The target is antibiotic biosynthesis monooxygenase from Ilumatobacter sp.: MAADQPIIIIGHIDVDPADRDTVVAATADLQRSTREDEPGCLTYTIAADPADPGRIQIVEMWADAATLEAHFQHPNFAATGAAMRAVQRLGGSAMKYRVDATAQVRGPDGGATATFPEG

The starting antibody Fv, with heavy (H:) and light (L:) chains each numbered sequentially: VH: DVQLQESGPSLVKPSQTLSLTCSVTGDSVATGIWSWIRKFPGNRLEYMGYVILRDEADYNPSLKSRISITRDTSKNQYYLDLNSVTTEDTATYYCANFYLRYWGQGTLVTVSA VL: DIVLTQSPATLSVTPGNSVSLSCRASQSVYTNLHWYQQKSHESPRLLIKAASKRASGIPSRFSGSGSGTDFTLSINSVETEDFGMYFCQQESPTSFTFGGGTKLEIK

Co-folded model of the target and the binder:
């Protein structure tokens, strides 16, 4: 299959608020390397949620399933896991979404729309 | 610029613990990922492991029962402890960052009676 | 463990000529393969990361290529400062391993 639809990952990890910023900071170089060095990485962010002091938000976009699988075999993924294991995890989840359509949120006239144009 | 410098004894007796220090300048030990590597006589390089925040670490399986890598963020240093050494642990020991871009100068440690 | 086999073990070259050094992995490492130079009495120096990306400060005469199991470091117009050992290195989730090295020496 040429199943080369992008994959989006949206997730979060919950930690003690006292640990959150330290954990996020420890991933900064890993995030940079993932963006720069891993083929197919279109978006990669691990960030503190400003509205929830214990929450780390995770947003990723990969060109296809093959590039995401290669990421799971990369030392950046393993070391990010090590950073998260350094503190007590209180909760979390991550979902993956296969993209079948992409459109700008704002159309040519600058207006926001939830409508996708016909292909 | 990031700079790393190894320090510690050059001679260790068998069965003792080999303990080395890496002093880091130009970056924070607290937020980085820090590695130890060794080079045996005969030019064979071996990755030993790394440490990240809260002393969370990942070790070469061949060393896992004997190795500890830890940090002291107040001194901006991190450490290698290798227990129960034998003459086969004679090597030049390097500290380096996780991506092996910045290396210390290396320190030769000889294990002999 | 993933074994990295470097060839040739020794490569003699006249300065000004170009060379290619080979690294073969026992199983796919995708593009997570890095190249280092080590001169006598010096620490290793990162040359190429992620198979093909030159590290900051590395001259453009160094280039890397390959993916999966077969990787090449190319040095265009070798200079006298380039002689020394060259190592490849891979970082899988289960192990980090180095190749045995190629010695680049003056012909």

All structures, and every judgment of whether a change strengthens, weakens or preserves binding, are computed rather than measured.

## Step 1: H:I52L, H:D58S, H:Y99H

The first substitutions are H:I52L, H:D58S and H:Y99H. Predicted affinity for the target improves.

In CDR-H3, the tyrosine lies against target residues D29 and S33 and hydrogen-bonds to N76 (residues without a prefix are always the target's). The smaller histidine keeps the N76 bond, adds one to S33 and trades D29 for L30. Its ring nitrogens plausibly suit these polar partners. In CDR-H2, H:L52 covers A82 and A83 as the isoleucine does, and H:58 makes no lasting contact either way. The credit cannot be divided, and all three enter the parent sequence, the best design so far.

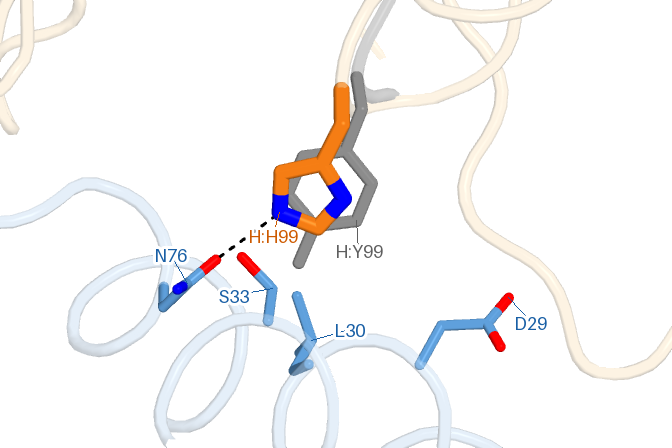
H:Y99H, with the old side chain in gray, the new one in orange and target residues D29, L30, S33 and N76 in blue. Here and below, any dashes link polar atoms that lie close in one sampled model; the discussion ignores those that don't recur across predictions.

## Step 2: H:T31S, H:E56D, H:H99L

Binding-wise, the variant with H:T31S, H:E56D and H:H99L is predicted to be severely impaired.

H:S31 in CDR-H1 still meets A25, and the shorter acid at H:56 shifts from A82 to A86. H:L99 touches D29 and S33, but its side chain cannot hydrogen-bond, so the bonds to S33 and N76 vanish. Next door, H:F98 loses P75. The missing bonds are the likeliest cause, though the substitutions are not separated. None is kept.

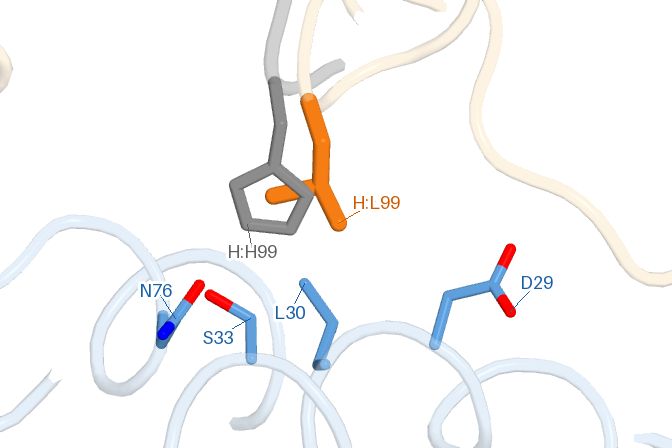
H:H99L beside D29, L30, S33 and N76.

## Step 3: H:Y50H, H:L53M, H:F98I

What H:Y50H, H:L53M and H:F98I do together is sharply reduce predicted binding.

In the parent sequence, H:Y50 grazes A78, A79 and A82, H:L53 rests on T22, V23, A83 and A86, and H:F98 spans L30, P75 and A79. The variant cannot be placed reliably on the target, so there are no new contacts to read. Reshaping so much of the cover over these largely nonpolar helix faces may be the problem. The parent sequence stays.

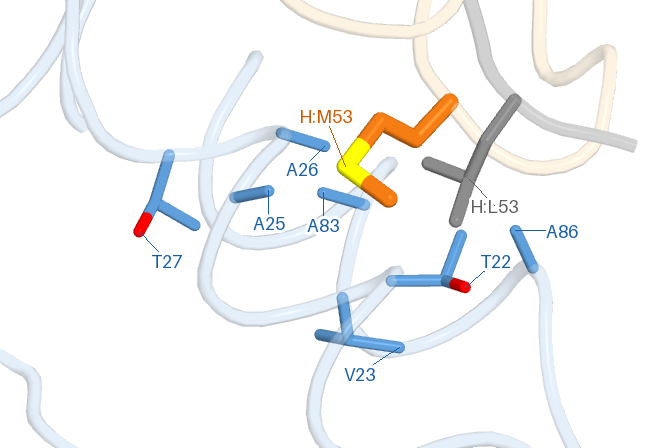
H:L53M, with the variant laid onto the earlier design's pose, near T22, V23, A25, A26, T27, A83 and A86.

## Step 4: L:Y30W, L:K49R, L:P93G

The variant with L:Y30W, L:K49R and L:P93G probably binds about equally, by prediction.

Tryptophan in CDR-L1 meets A70 and Q73, as the tyrosine does. Arginine at framework position L:49 preserves the positive charge and the salt bridges to E36 and D37. In CDR-L3, glycine replaces proline's packing against Q73 with a backbone-to-backbone hydrogen bond. Each position keeps its partners, which may explain the tie. Nothing is carried forward.

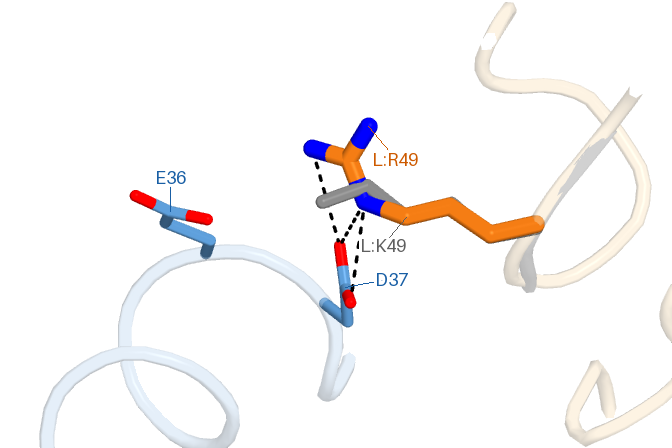
L:K49R beside E36 and D37.

## Step 5: L:E91M

Here L:E91M is examined alone. Predicted binding is enhanced by it.

Both side chains sit against P75 from CDR-L3. A proline ring offers a carboxylate no hydrogen bond or countercharge, so the glutamate probably pays for shedding water and gets little back. Methionine has similar reach without the charge. Although H:E56 loses A82 elsewhere, L:M91 joins the parent sequence.

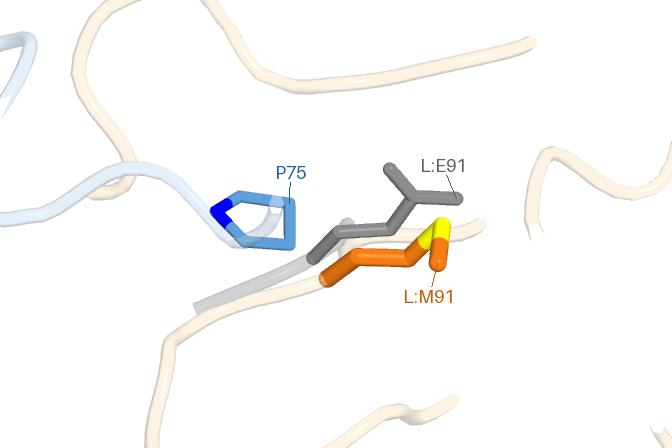
L:E91M beside P75.

## Step 6: L:P93A

Following L:P93A, the modelled complex shows essentially unchanged binding.

Alanine keeps the proline's contact with Q73 and adds a hydrogen bond between the two backbones, as glycine does in step 4. Unlike proline, both have a backbone NH to offer. The extra bond brings no clear gain, so the proline stays.

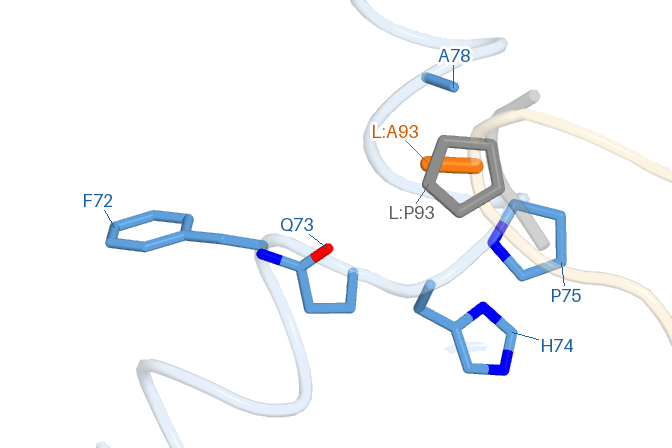
L:P93A near F72, Q73, H74, P75 and A78.

## Step 7: H:E56I

Next comes H:E56I. Predicted affinity is roughly maintained.

Glutamate and isoleucine both touch A86 from CDR-H2, while H:L53 loses T22 in the variant. Replacing an acid with a nonpolar residue is evidently no general recipe: this position seems less sensitive to charge than L:91. The glutamate is retained.

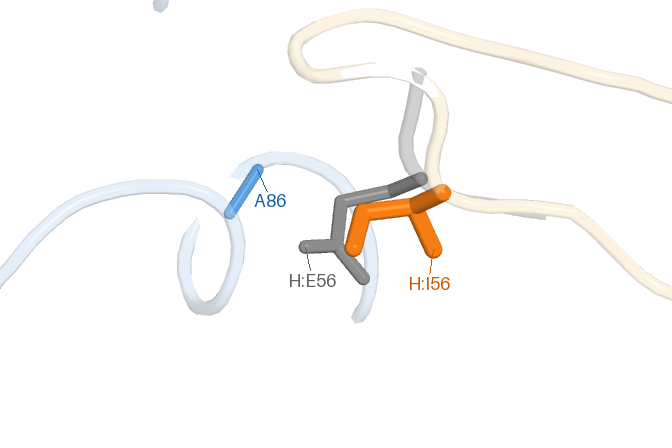
H:E56I beside A86.

## Step 8: L:F96R

Binding-wise, the L:F96R variant is predicted to be impaired.

The phenylalanine in CDR-L3 lies against P75, a favorable pairing of an aromatic ring with proline. In this model the arginine finds no stable partner on the target. L:P93 picks up H74 and A78, but that apparently does not repay the lost P75 contact. The parent sequence is unchanged.

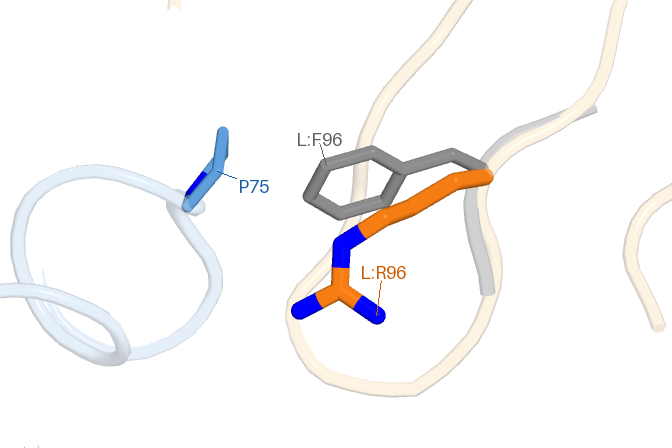
L:F96R near P75.

## Step 9: H:L52I, H:H99Y, L:P93S

What H:L52I, H:H99Y and L:P93S do in combination is reduce predicted binding.

The heavy-chain substitutions undo part of step 1. H:I52 still covers A82 and A83, while H:Y99 keeps the N76 hydrogen bond but loses the S33 bond and the L30 contact. L:S93 meets Q73 much as alanine does. Elsewhere, salt bridges form from H:E56 to R85 and from L:K53 to D37, while that from L:K49 to E36 breaks. The result supports histidine at H:99 without isolating it, and the variant is dropped.

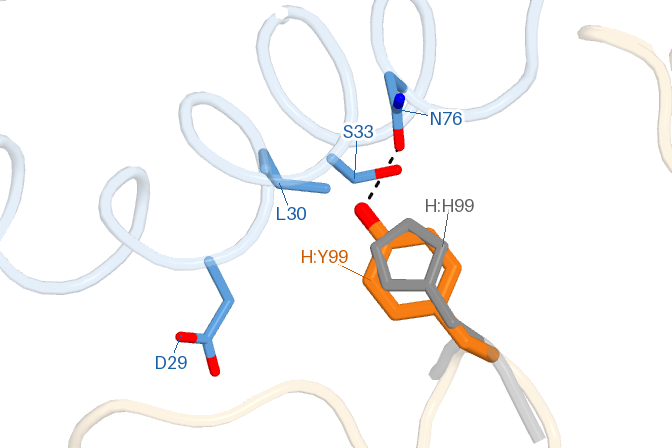
H:H99Y beside D29, L30, S33 and N76.

## Step 10: H:R54G, H:E56I, L:P93A

The variant with H:R54G, H:E56I and L:P93A is expected to bind about as well as the parent sequence.

Glycine in CDR-H2 gives up the arginine's salt bridge to D19 and its contact with V87, and only brushes A86. H:I56 covers A82 and A86, and L:A93 again bonds to the Q73 backbone. Since those two substitutions are each neutral alone, the D19 bridge seems dispensable, perhaps because water competes for it. None is adopted.

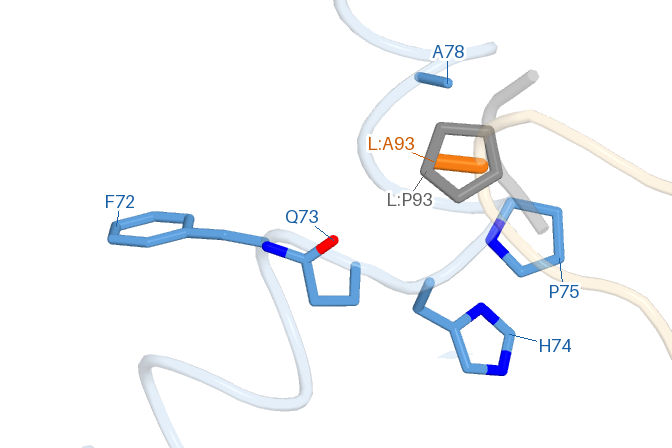
L:P93A near F72, Q73, H74, P75 and A78.

## Step 11: H:L53P

Here H:L53P is examined. Predicted binding is diminished by it.

The leucine bridges two helical stretches of the target, touching T22 and V23 on one and A83 and A86 on the other. Proline reaches only A26. It is probably too short to fill this space, and may also constrain CDR-H2. The leucine stays.

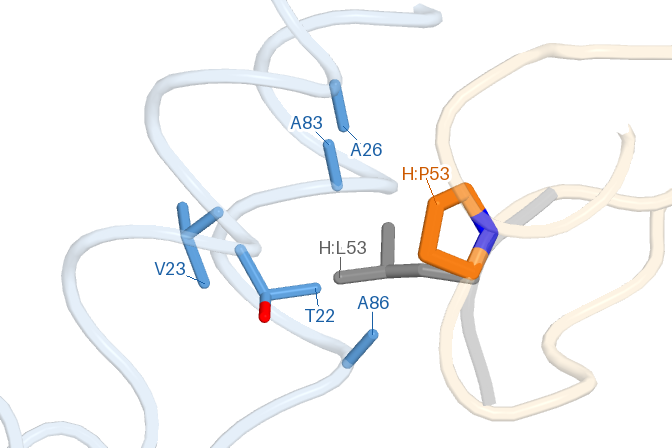
H:L53P near T22, V23, A26, A83 and A86.

## Step 12: H:F98M

Following H:F98M, the modelled complex shows impaired binding.

Methionine reaches the same L30, P75 and A79 as phenylalanine, while H:Y50 gains A79 and H:H99 loses L30. The contacts alone hardly explain the drop. A broad, rigid ring may fill this site more snugly than a flexible chain and better support its neighbor H:H99. Phenylalanine is kept.

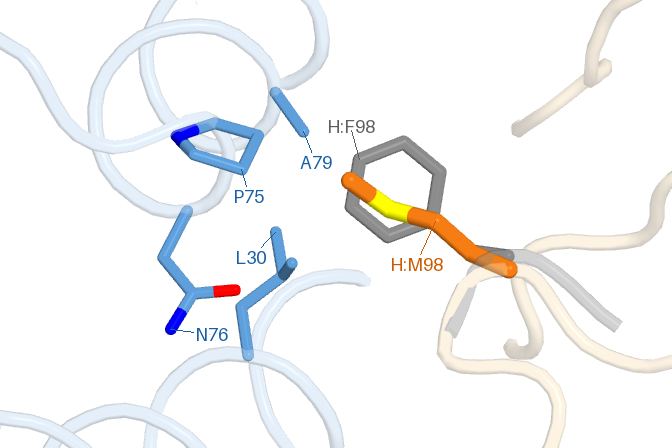
H:F98M among L30, P75, N76 and A79.

## Step 13: H:L52M, H:R54W, L:K49H

This step brings H:L52M, H:R54W and L:K49H. Predicted affinity worsens.

H:M52 keeps A82 and A83. H:W54 spreads over D19, T22, A86 and V87 without the salt bridge, and H:L53 loses A86. The mostly neutral L:H49 exchanges the salt bridges to E36 and D37 for a hydrogen bond to D37. Given step 10, the lost charge at L:49 or crowding by tryptophan seems a likelier cause than the missing D19 bridge. The variant is set aside.

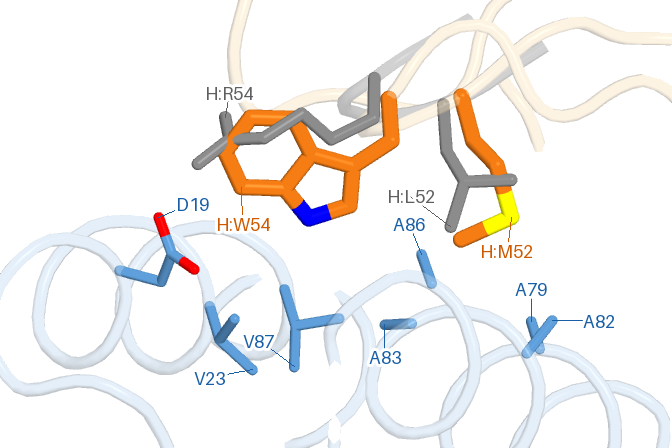
H:R54W and H:L52M near D19, V23, A79, A82, A83, A86 and V87.

## Step 14: H:E56L, H:F98L, L:A50F

Binding-wise, the variant with H:E56L, H:F98L and L:A50F is predicted to be much weaker.

H:L56 keeps A86, and L:F50 in CDR-L2 adds H74 to the alanine's contact with D37. H:L98, however, loses P75 and only skims L30 and A79, while H:H99 loses its packing against L30 and S33. This loosening of CDR-H3 is the main suspect, although the other substitutions may contribute. All are discarded.

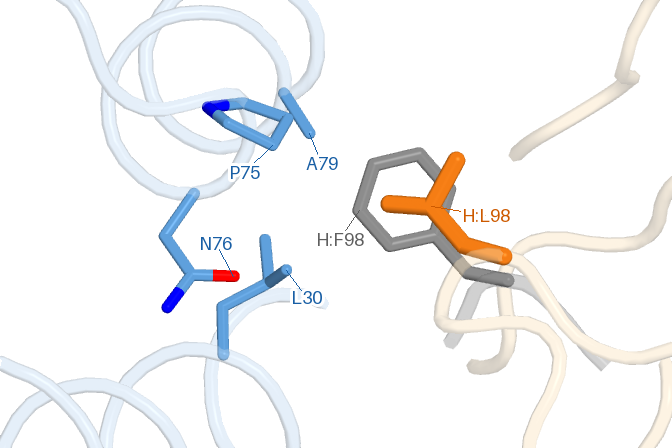
H:F98L among L30, P75, N76 and A79.

## Step 15: H:D27N, H:L53M, L:K53Y

What H:D27N, H:L53M and L:K53Y do jointly is lower predicted binding.

Asparagine in CDR-H1 removes a negative charge close to D29, leaving a faint contact. H:M53 keeps the leucine's partners and adds A26. L:Y53 in CDR-L2 touches D37 as the lysine does. These contacts do not explain the loss, though removing a positive charge near E36 and D37 could matter. The parent sequence stands.

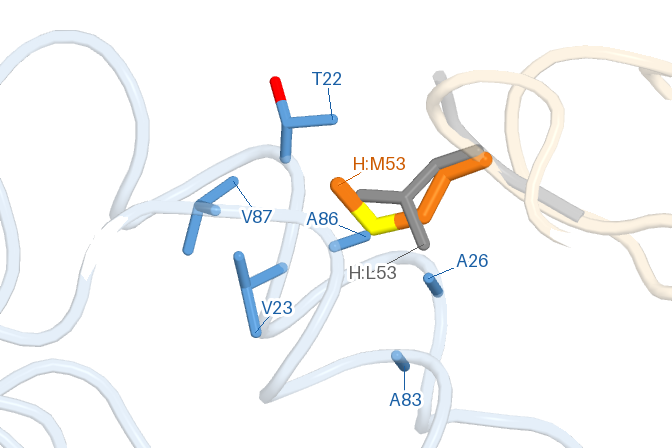
H:L53M near T22, V23, A26, A83, A86 and V87.

## Step 16: H:D55N, L:P93A, L:F96R

The variant with H:D55N, L:P93A and L:F96R probably binds better, according to the prediction.

H:55 in CDR-H2 has no lasting target contact before or after, and L:A93 only grazes Q73 and P75. Unlike in step 8, L:R96 holds the phenylalanine's contact with P75. L:M91 gains a backbone hydrogen bond to H74, H:Y50 gains A79 and H:E56 gains A82, while some light-chain packing against Q73 and D37 fades.

Alone, L:P93A is neutral and L:F96R unfavorable in the models. Alanine may let CDR-L3 settle so that the arginine fits, or H:D55N may help by removing a negative charge near an acidic target. All three enter the parent sequence.

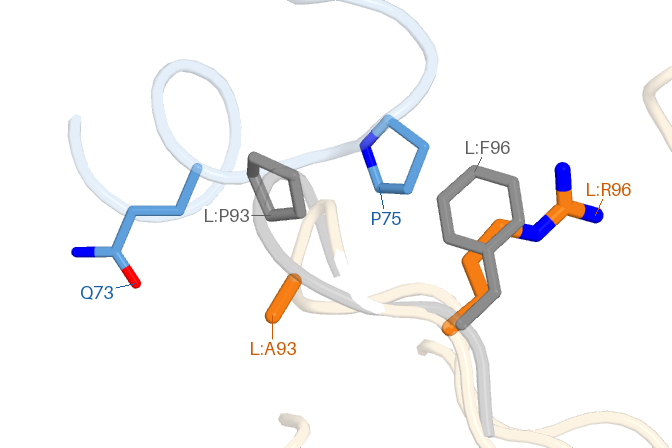
L:P93A and L:F96R near Q73 and P75, with the old binder laid onto the new pose.

## Step 17: H:F98L

Here H:F98L is examined by itself. Predicted binding is greatly diminished by it.

As in step 14, leucine misses P75 and makes only glancing contact with L30 and A79. H:H99 loses L30, H:Y50 loses A79 and L:A50 loses D37. New light-chain contacts, including a hydrogen bond from L:N32 to H74, do not compensate. Being hydrophobic is apparently not enough here, since the site seems to need the ring's size and shape. H:F98 remains.

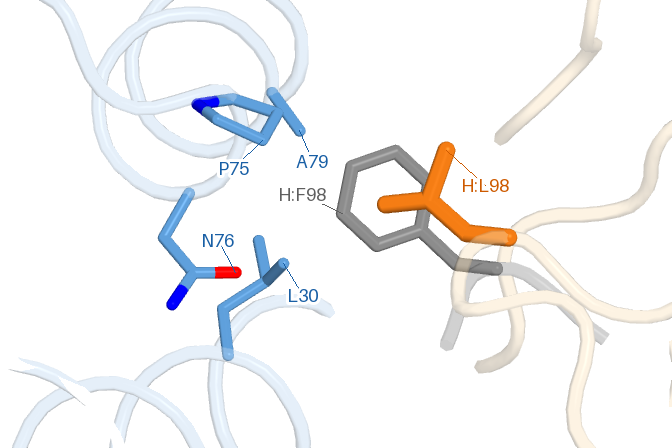
H:F98L among L30, P75, N76 and A79.

## Step 18: H:Y50Q, L:S92R, L:T94Y

Following H:Y50Q, L:S92R and L:T94Y, predicted binding is severely impaired.

In the parent sequence, H:Y50 rests on A79, while L:S92 and L:T94 in CDR-L3 lightly touch the stretch around Q73 and P75. No trustworthy pose emerges for the variant. The larger CDR-L3 side chains may crowd the target, or the tyrosine at H:50 may be missed, but these cannot be told apart. None is kept.

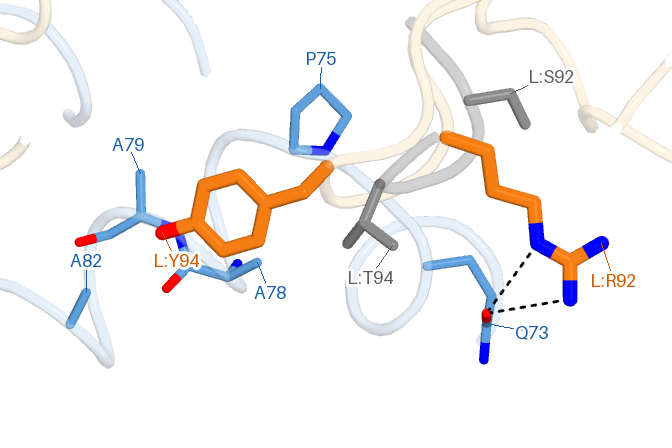
L:T94Y and L:S92R near Q73, P75, A78, A79 and A82.

## What the target wants from a binder

The best design comes from step 16 and carries H:I52L, H:D55N, H:D58S, H:Y99H, L:E91M, L:P93A and L:F96R. It has a confidently modelled interface and is predicted to bind far better than the starting antibody.

Its sequence is: VH: DVQLQESGPSLVKPSQTLSLTCSVTGDSVATGIWSWIRKFPGNRLEYMGYVLLRNEASYNPSLKSRISITRDTSKNQYYLDLNSVTTEDTATYYCANFHLRYWGQGTLVTVSA VL: DIVLTQSPATLSVTPGNSVSLSCRASQSVYTNLHWYQQKSHESPRLLIKAASKRASGIPSRFSGSGSGTDFTLSINSVETEDFGMYFCQQMSATSRTFGGGTKLEIK

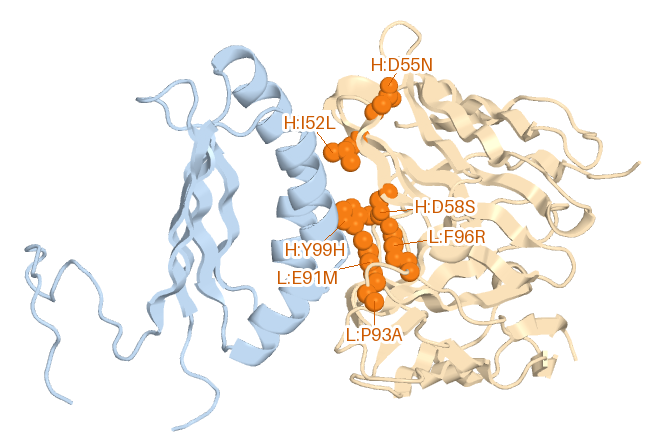
The whole final complex, with the target in pale blue, the binder in pale orange and side chains that differ from the start as orange spheres.

The predictions favor close nonpolar cover over the target's helices. The clearest preference is for phenylalanine at H:98, spanning L30, P75 and A79. Leucine at H:53 bridges T22 and V23 to A83 and A86, supported by H:L52 on A82 and A83. Against P75, L:91 does better with methionine than glutamate, and L:96 seems to need a side chain that stays in contact, which arginine does only alongside H:D55N and L:P93A.

Among polar contacts, the predictions favor histidine at H:99, bonding to S33 and N76, and a positive residue at L:49 facing E36 and D37, although both conclusions rest on combined substitutions. H:56 and L:93 are tolerant, and the salt bridge from H:R54 to D19 appears optional.

The models argue against methionine or leucine at H:98 and proline at H:53. With less certainty, they also discourage leucine at H:99, replacing H:Y50, enlarging L:92 and L:94, and removing the positive charges near E36 and D37.